The target is a DNA-binding protein from Micromonosporaceae.

Target sequence: MAAKVIRLMGAHEIRIRLGGVSRQRAYQITSRADFPKEVADLAQGKVWLTEDVEAWMKAHRRDEAEDGV

Starting antibody Fv, with heavy (HC) and light (LC) chains each numbered sequentially: VH: EVQLVQSGAEVKKPGESLKISCKGSGYRFTKSDVGWVRQMPGKGLEWMGIIEPKNSKTRYSPSFQGQVTISADKSITTAYLQWSSLKASDTAMYYCARLRLTPFKVHLHWGQGTLVTVSS VL: DIVMTQTPLSSPVTLGQPASISCRSSQSVVDEKNVTELYWLQQRPGQPPRLLIYEVTQRASGVPDRFSGSGAGTDFTLKISRVEAEDVGVYYCMQLGKHPFTFGGGTKVEIK

The two are predicted to dock like this:
Amino acid sequence: MAAKVIRLMGAHEIRIRLGGVSRQRAYQITSRADFPKEVADLAQGKVWLTEDVEAWMKAHRRDEAEDGV
Amino acid sequence: EVQLVQSGAEVKKPGESLKISCKGSGYRFTKSDVGWVRQMPGKGLEWMGIIEPKNSKTRYSPSFQGQVTISADKSITTAYLQWSSLKASDTAMYYCARLRLTPFKVHLHWGQGTLVTVSS
Amino acid sequence: DIVMTQTPLSSPVTLGQPASISCRSSQSVVDEKNVTELYWLQQRPGQPPRLLIYEVTQRASGVPDRFSGSGAGTDFTLKISRVEAEDVGVYYCMQLGKHPFTFGGGTKVEIK
């Protein structure tokens, strides 16, 4: 079995993925009750699994695309 | 493009019934809520109530509970506001509003308004 | 019900000067998703309302950057950095955090 790299995102990675939003805006979004639960809460900030964040993004972006039809 | 087209202006007498409509297009009707907002002449905006067309669940503001009926027909993508017995104090502009909240965007679109005049 | 109190009632402004509108909620407007559901609407004379700001600070599509929102807790502010003639109208704050949804009383912005 090939070695699996665990992909993680901190606040900076999330800001980029959201389209370069401010730190405050990213904090608001990641503080939503439906945002994925962090896997770690370090002194530098919270850390999420990339796959969880991507699934959340895909779910909400698909909903918006359906509105555009 | 998203559009909410309301039925035309109404001139009524007290005691008459009325049902006005709001037809949505350019979006998936059942993925959004529809609200009704009253604006009395020269006054501000008031939420009357809101309906989820998917399941017909309605919520009324307390001062409108029992005073109006909000309904929807998802087969024709239309929401309704109706009175069984109009009063002169129901004279106002009535707006429908499409509402859907997502993490990235708020969809809040307004109909053109329906002027209801109730005079003795 | 959450009471939304706006001040001032009327804001006459010289063209090109700033305007500032305050909105205070009687209780928290944070919803079950932990989102602060505070909105600003513009209603130009004879027109339906228009969304300006959602979630306290976010400008809606097509809204010029001279409009900005701020606030925390129960105190919120809409600012227009340089008022233009097209900005004449009535501005409402609105909360969608808790049913029933409620509006502020409105603030009329006009050119003096």
């Amino acid at each position: 079995m090939a070695a699996k790299v665990i992909r993680l995102m901190g606040a900076h990675e999330i800001r980029i993925r959201l389209g370069g939003v401010s730190r405050q805006r990213a904090y608001q979004i990641t503080s939503r009750a439906d945002f994925p639960k962090e896997v770690a809460d370090l002194a530098q900030g919270k850390v999420w699994l990339t796959e969880d964040v991507e699934a959340w993004m895909k779910a909400h972006r698909r909903d918006e695309a359906e509105d555009g039809v | 493009e998203v559009q909410l087209v309301q039925s035309g202006a109404e001139v009524k007498k007290p005691g008459e019934s009325l049902k006005i409509s709001c037809k949505g297009s350019g979006y998936r009707f059942t993925k959004s809520d529809v609200g009704w907002v009253r604006q009395m002449p020269g006054k501000g905006l008031e939420w009357m109530g809101i309906i989820e067309p998917k399941n017909s669940k309605t919520r009324y503001s307390p001062s409108f509970q029992g005073q109006v009926t909000i309904s929807a027909d998802k087969s024709i993508t239309t929401a309704y506001l109706q009175w069984s017995s109009l009063k002169a104090s129901d004279t106002a502009m009535y707006y429908c509003a499409r509402l859907r909240l997502t993490p990235f965007k708020v969809h809040l679109h307004w109909g053109q308004g329906t002027l209801v005049t109730v005079s003795s | 019900d959450i009471v939304m109190t706006q001040t001032p009632l009327s804001s006459p402004v010289t063209l090109g000067q700033p305007a500032s509108i305050s909105c205070r909620s009687s209780q928290s407007v944070v919803d079950e998703k932990n989102v602060t559901e505070l909105y600003w609407l513009q209603q130009r004379p004879g027109q339906p309302p228009r969304l300006l700001i959602y979630e306290v600070t976010q400008r809606a599509s097509g809204v010029p950057d001279r409009f900005s929102g701020s606030g925390a807790g129960t105190d919120f502010t809409l600012k227009i950095s340089r008022v233009e003639a097209e900005d004449v109208g009535v501005y409402y704050c609105m909360q969608l955090g808790k049913h029933p949804f409620t509006f502020g009383g409105g603030t009329k912005v006009e050119i003096k």

Nothing here is measured: every structure and every effect on binding is a model's prediction.

What do HC His107Arg and LC Lys33Leu do to recognition? The histidine grazes target Asp67, while the lysine shares a backbone hydrogen bond with target Ala33 and sits near the like charge of target Arg32. Predicted recognition suffers greatly. No reliable bound structure emerges, so contacts cannot explain why, and the starting design remains the baseline.

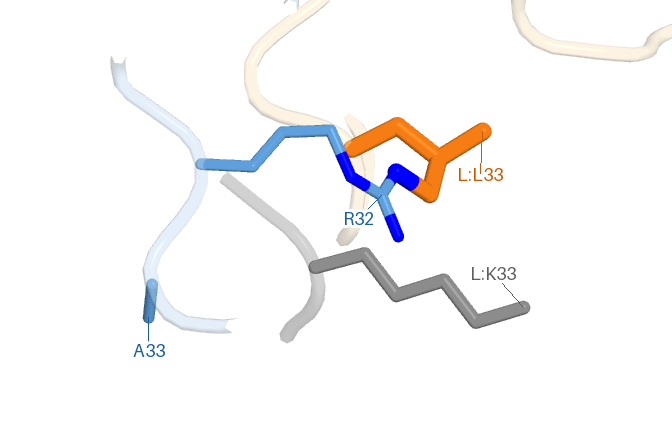
LC Lys33Leu beside target Arg32 and Ala33, with the old side chain gray, the new one orange and target residues blue. Only one of the repeated predictions is pictured each time, with dashes for its possible hydrogen bonds; the text goes by what most predictions agree on, which may be fewer bonds.

Should we expect LC Lys33Leu to boost binding when paired with LC Thr57Gln, whose threonine brushes target Gln28? No, expect a steep decline. Again the binder cannot be placed with confidence. Both rounds share the leucine, but neither tests it alone.

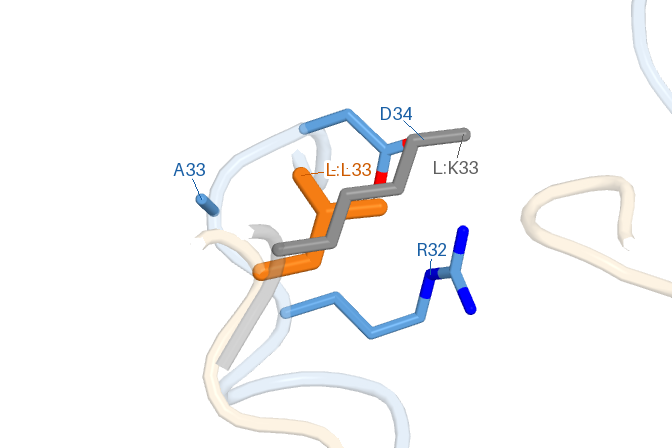
LC Lys33Leu, overlaid on the earlier pose, with target Arg32, Ala33 and Asp34.

How does HC His107Arg alter recognition alongside HC Leu101Lys, whose leucine has no stable target contact? Predicted recognition improves greatly, and both substitutions enter the baseline. HC Arg107, in CDR-H3, forms salt bridges with target Glu64 and Asp67, and HC Phe104 gains a backbone hydrogen bond to target Arg25 while leaving target Arg61. Positive charge probably suits this acidic helix. HC Lys101 finds no steady partner, though it may share the credit.

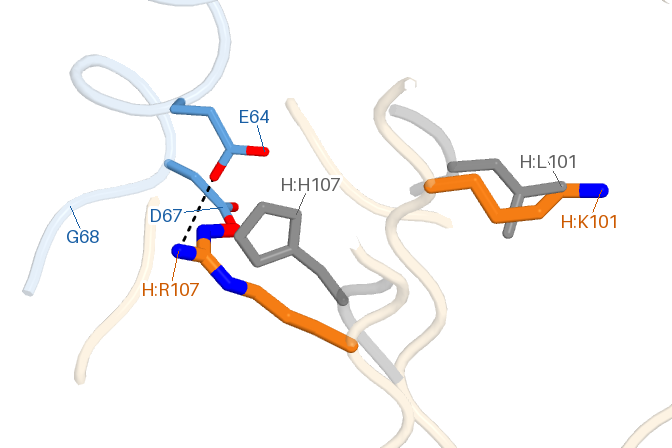
HC His107Arg and Leu101Lys with target Glu64, Asp67 and Gly68.

What is the effect of LC Asn34Gly, given that this CDR-L1 asparagine hydrogen-bonds to the backbone of target Ser31? Modelled recognition suffers. Glycine loses that bond and may also loosen the loop.

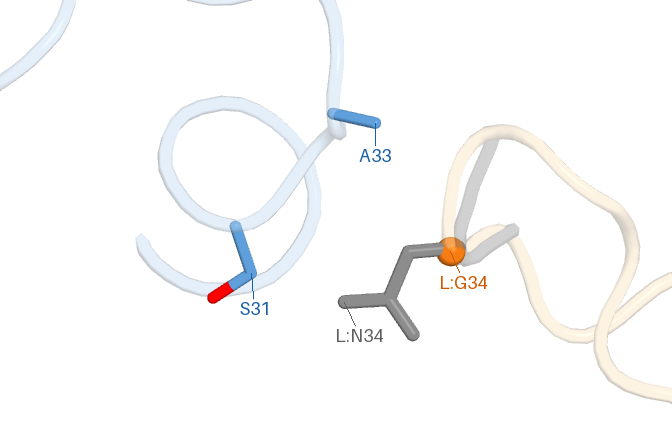
LC Asn34Gly with target Ser31 and Ala33.

Should LC Val35Tyr, replacing a valine that rests against target Arg32, boost binding? No, expect a large decline. The tyrosine keeps that contact and hydrogen-bonds to target Asp34, but HC Pro103 stops packing against target Arg32 and shifts its backbone bond there from target Arg25. The rearrangement may cost more than the new contacts repay.

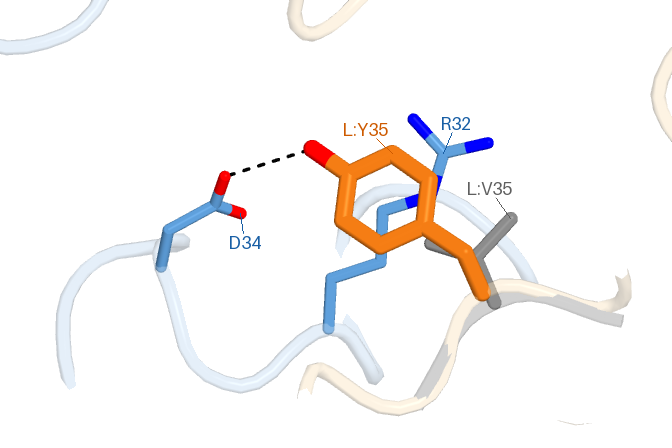
LC Val35Tyr with target Arg32 and Asp34.

How do HC Arg100Gly and LC Thr57Asn alter recognition? The arginine bonds to the backbone of target Asp63 and pairs with target Asp67; the threonine skims target Gln24 and Gln28. Predicted recognition worsens. The asparagine hydrogen-bonds to both glutamines, but glycine holds nothing, and HC Thr102 and Arg107 lose their bonds to target Glu64. A weaker hold on the acidic helix is the likely cost.

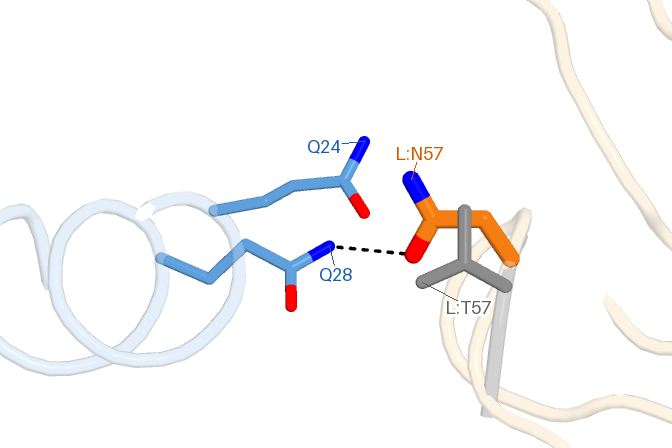
LC Thr57Asn with target Gln24 and Gln28.

What happens with HC Pro103Tyr and Phe104Gln, at the tip of CDR-H3? The proline lies against target Arg32, Trp56 and His60, and the phenylalanine among target Leu18, Trp56, Met57, His60 and Glu64. Recognition is predicted to suffer. The tyrosine reaches target Leu18 and Ile29, but the glutamine trades packing for hydrogen bonds, and HC Arg107 loses its bridge to target Glu64. This largely hydrophobic patch probably prefers phenylalanine to a polar amide.

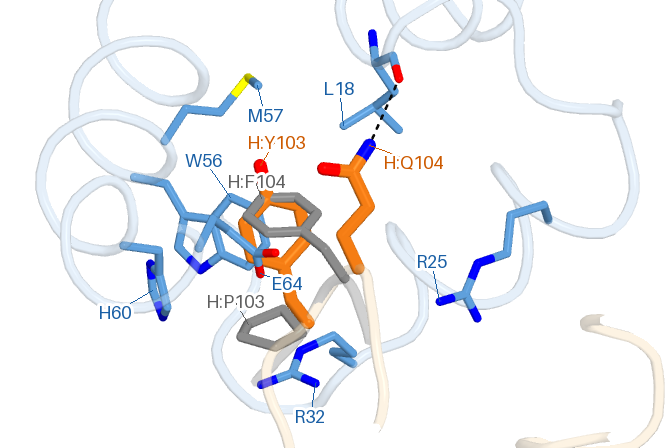
HC Pro103Tyr and Phe104Gln with target Leu18, Arg32, Trp56, Met57 and His60.

Is a boost likely from HC Arg28Lys, where the CDR-H1 arginine only just reaches target Glu66? No, expect essentially no change, so the baseline stands. The lysine leans on that glutamate and preserves the charge, which may be why the swap matters little.

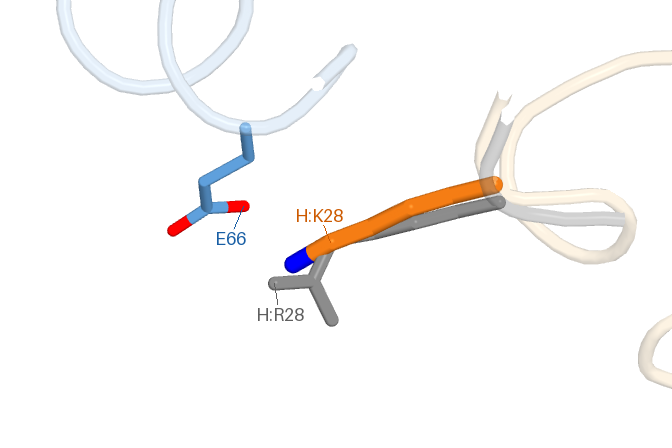
HC Arg28Lys with target Glu66.

How does recognition respond to HC Thr102Arg and LC Val35Gln? The threonine nestles against target Glu64 and hydrogen-bonds to it, while the valine touches target Arg32. Computed recognition worsens. The glutamine keeps that touch and bonds to the backbone of target Gln28, while the arginine turns to target Asp63. HC Arg100 and Arg107 lose salt bridges, suggesting that an added charge can disturb those already well placed.

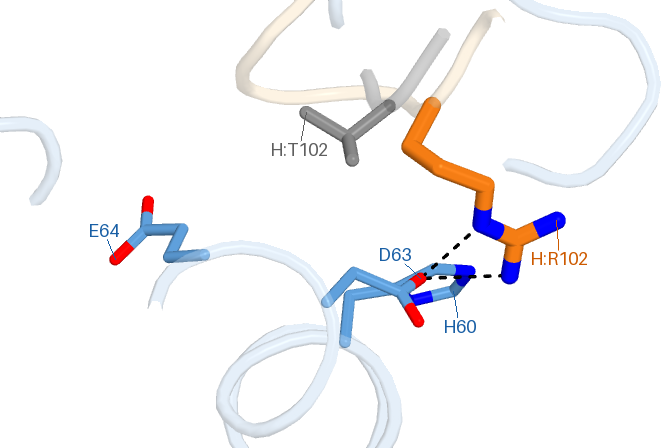
HC Thr102Arg with target His60, Asp63 and Glu64.

What follows from HC Ser32His and Lys105Asn, when the serine has no steady partner and the lysine grazes target Arg25 and Glu64? Predicted recognition looks essentially the same, and neither is kept. The asparagine stays peripheral. The histidine hydrogen-bonds to target Asp67 as HC Arg98 loses its bridge there, so gains and losses may cancel.

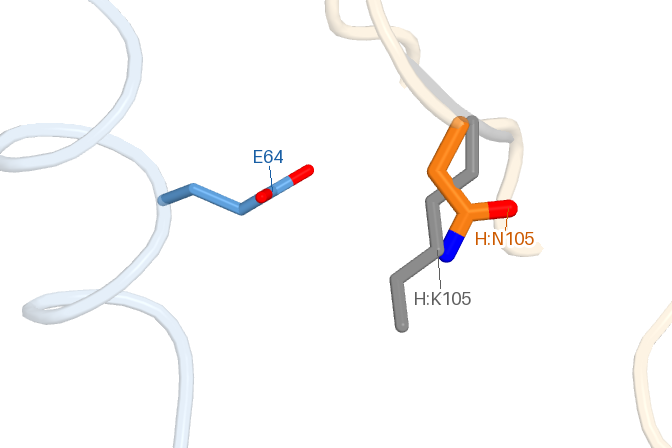
HC Lys105Asn with target Glu64.

Should we expect a boost from HC Arg98Asn, Thr102Arg and Phe104His? The old residues engage target Asp67, target Glu64 and the hydrophobic patch, respectively. No, expect a sharp decline. The asparagine loses contact, the new arginine merely brushes the acidic helix, and the histidine bonds to target Glu64 instead of filling the patch. Lost packing and lost salt bridges probably both contribute.

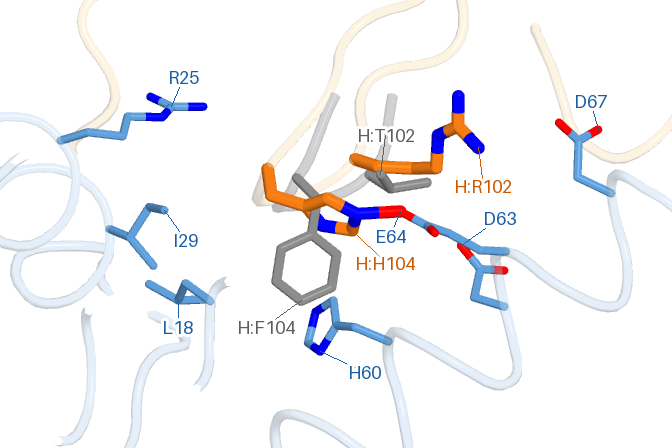
HC Phe104His and Thr102Arg with target Leu18, His60, Asp63, Glu64 and Asp67.

How do LC Lys33Leu, Thr57Gln and Leu96Ala alter recognition? The lysine still sits near target Arg32, the threonine skims target Gln24 and Gln28, and the CDR-L3 leucine has no stable contact. Predicted recognition improves, and all three join the baseline. LC Leu33 keeps the backbone bond, sheds the like charge and rests against target Asp34, while the longer LC Gln57 touches target Gln24 and hydrogen-bonds to target Gln28. This pair fares badly in round two, so its value seems to depend on the HC substitutions, LC Ala96 or both.

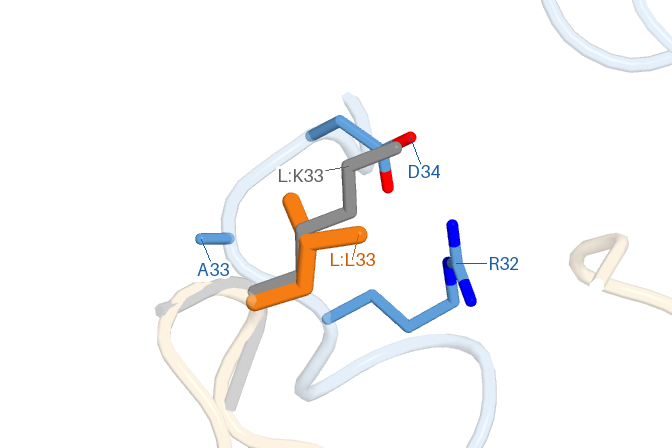
LC Lys33Leu with target Arg32, Ala33 and Asp34.

What is the effect of LC Gln57Ser, Gln58Glu and Gly97Ser? The first glutamine engages target Gln24 and Gln28, the second lies against target Arg25, and the glycine has no steady contact. Modelled recognition looks about the same, leaving the baseline unchanged. The glutamate adds a salt bridge to target Arg25, perhaps offsetting the contacts that the short LC Ser57 gives up; LC Ser97 finds no partner.

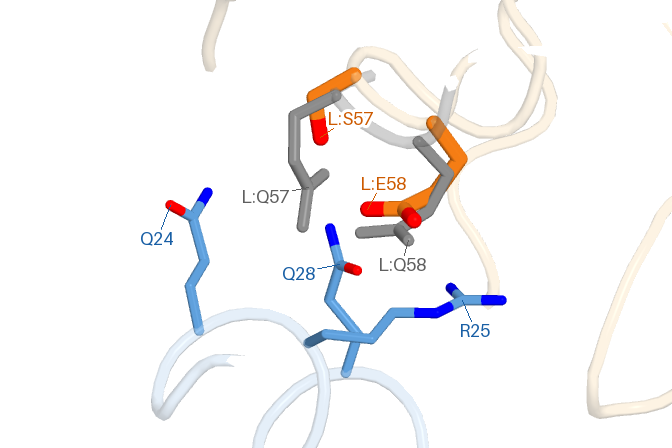
LC Gln58Glu and Gln57Ser with target Gln24, Arg25 and Gln28.

Should HC Arg100Asn and LC Leu33Val boost binding? Here the arginine pairs with target Asp63 and Asp67, and the leucine touches target Asp34. No, expect a decline. The asparagine loses those bridges, and the valine retains only the backbone bond to target Ala33. Lost charge and shorter reach are both plausible causes.

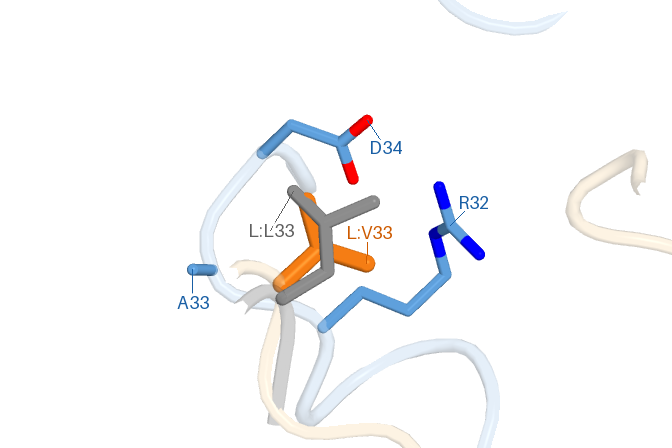
LC Leu33Val with target Arg32, Ala33 and Asp34.

How do HC Gly26Met, Pro103Phe and Arg107Ser change recognition? The glycine grazes target Val69, the proline fits against target Arg32, Trp56 and His60, and the arginine bridges target Glu64 and Asp67. Predicted recognition worsens greatly. With no dependable bound structure, crowding at the loop tip and lost charge remain guesses.

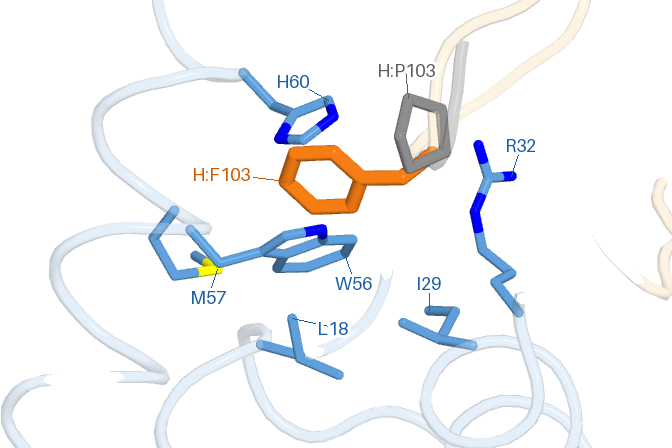
HC Pro103Phe with target Leu18, Ile29, Arg32, Trp56, Met57 and His60.

What does HC Val106Thr do, at a CDR-H3 position without stable target contact? Predicted recognition improves, and the substitution enters the baseline. Threonine, similar in shape but more polar, makes no steady contact either, so the contacts do not explain the gain.

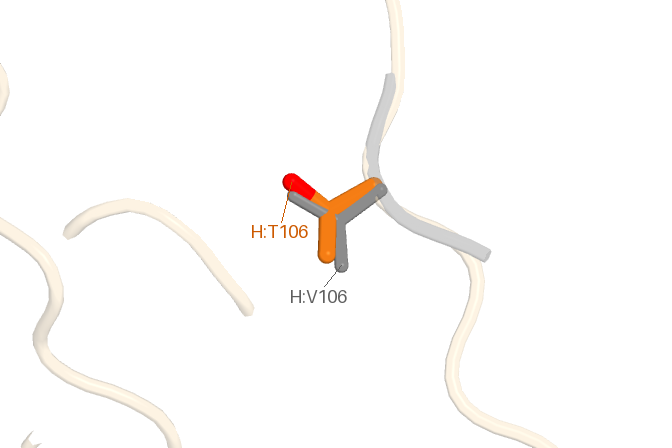
HC Val106Thr, with no target residue near enough to draw.

Should we expect a boost from LC Leu33Lys and Gln57Thr, where the leucine touches target Asp34 and the glutamine hydrogen-bonds to target Gln24 and Gln28? No, expect a decline. Those contacts fade and the like charge returns beside target Arg32. The reversal supports the leucine and glutamine as a pair, without separating their contributions.

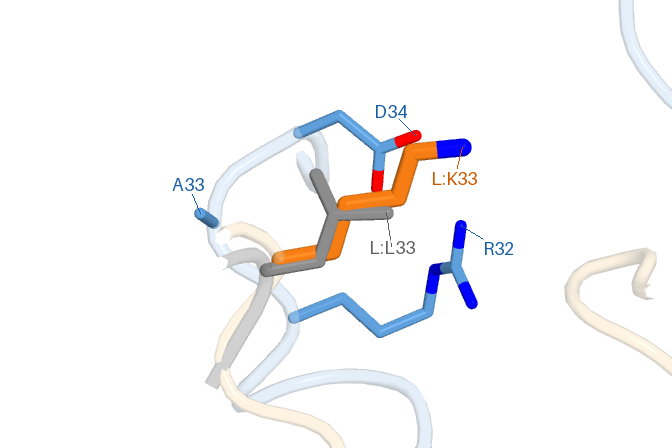
LC Leu33Lys with target Arg32, Ala33 and Asp34.

The best design, predicted to bind far better than the start, carries HC Leu101Lys, Val106Thr and His107Arg with LC Lys33Leu, Thr57Gln and Leu96Ala.

Its sequence: VH: EVQLVQSGAEVKKPGESLKISCKGSGYRFTKSDVGWVRQMPGKGLEWMGIIEPKNSKTRYSPSFQGQVTISADKSITTAYLQWSSLKASDTAMYYCARLRKTPFKTRLHWGQGTLVTVSS VL: DIVMTQTPLSSPVTLGQPASISCRSSQSVVDELNVTELYWLQQRPGQPPRLLIYEVQQRASGVPDRFSGSGAGTDFTLKISRVEAEDVGVYYCMQAGKHPFTFGGGTKVEIK

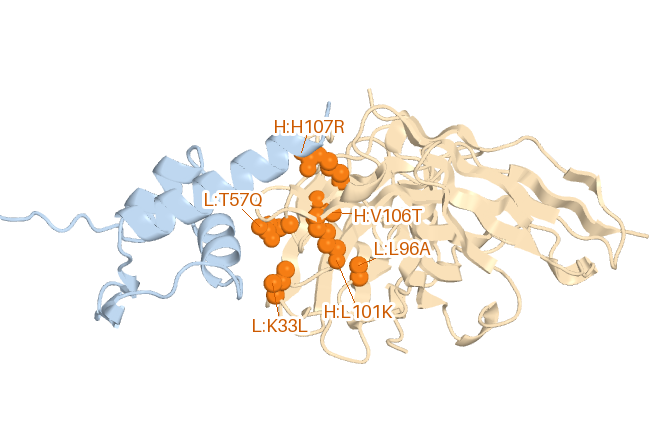
The final complex, with the target pale blue, the binder pale orange and side chains that differ from the start as orange spheres.

So what does this target want? The predictions favor positive charge facing target Asp63, Glu64, Glu66 and Asp67, supplied by HC Arg100 and Arg107 with support from HC Lys31 and Arg98. They favor a small hydrogen-bonding residue, HC Thr102, followed by HC Pro103 and Phe104 against the hydrophobic patch around target Trp56. HC Thr106 helps for reasons the contacts do not reveal, while HC Lys101 and LC Ala96 are never tested alone.

In that setting, the predictions favor uncharged LC Leu33 near target Arg32 together with LC Gln57 reaching target Gln24 and Gln28, plus hydrogen-bonding LC Asn34 and compact LC Val35. They disfavor glycine at LC 34, tyrosine at LC 35, and combinations that strip CDR-H3 arginines, enlarge HC 102 or 103, or make HC 104 polar.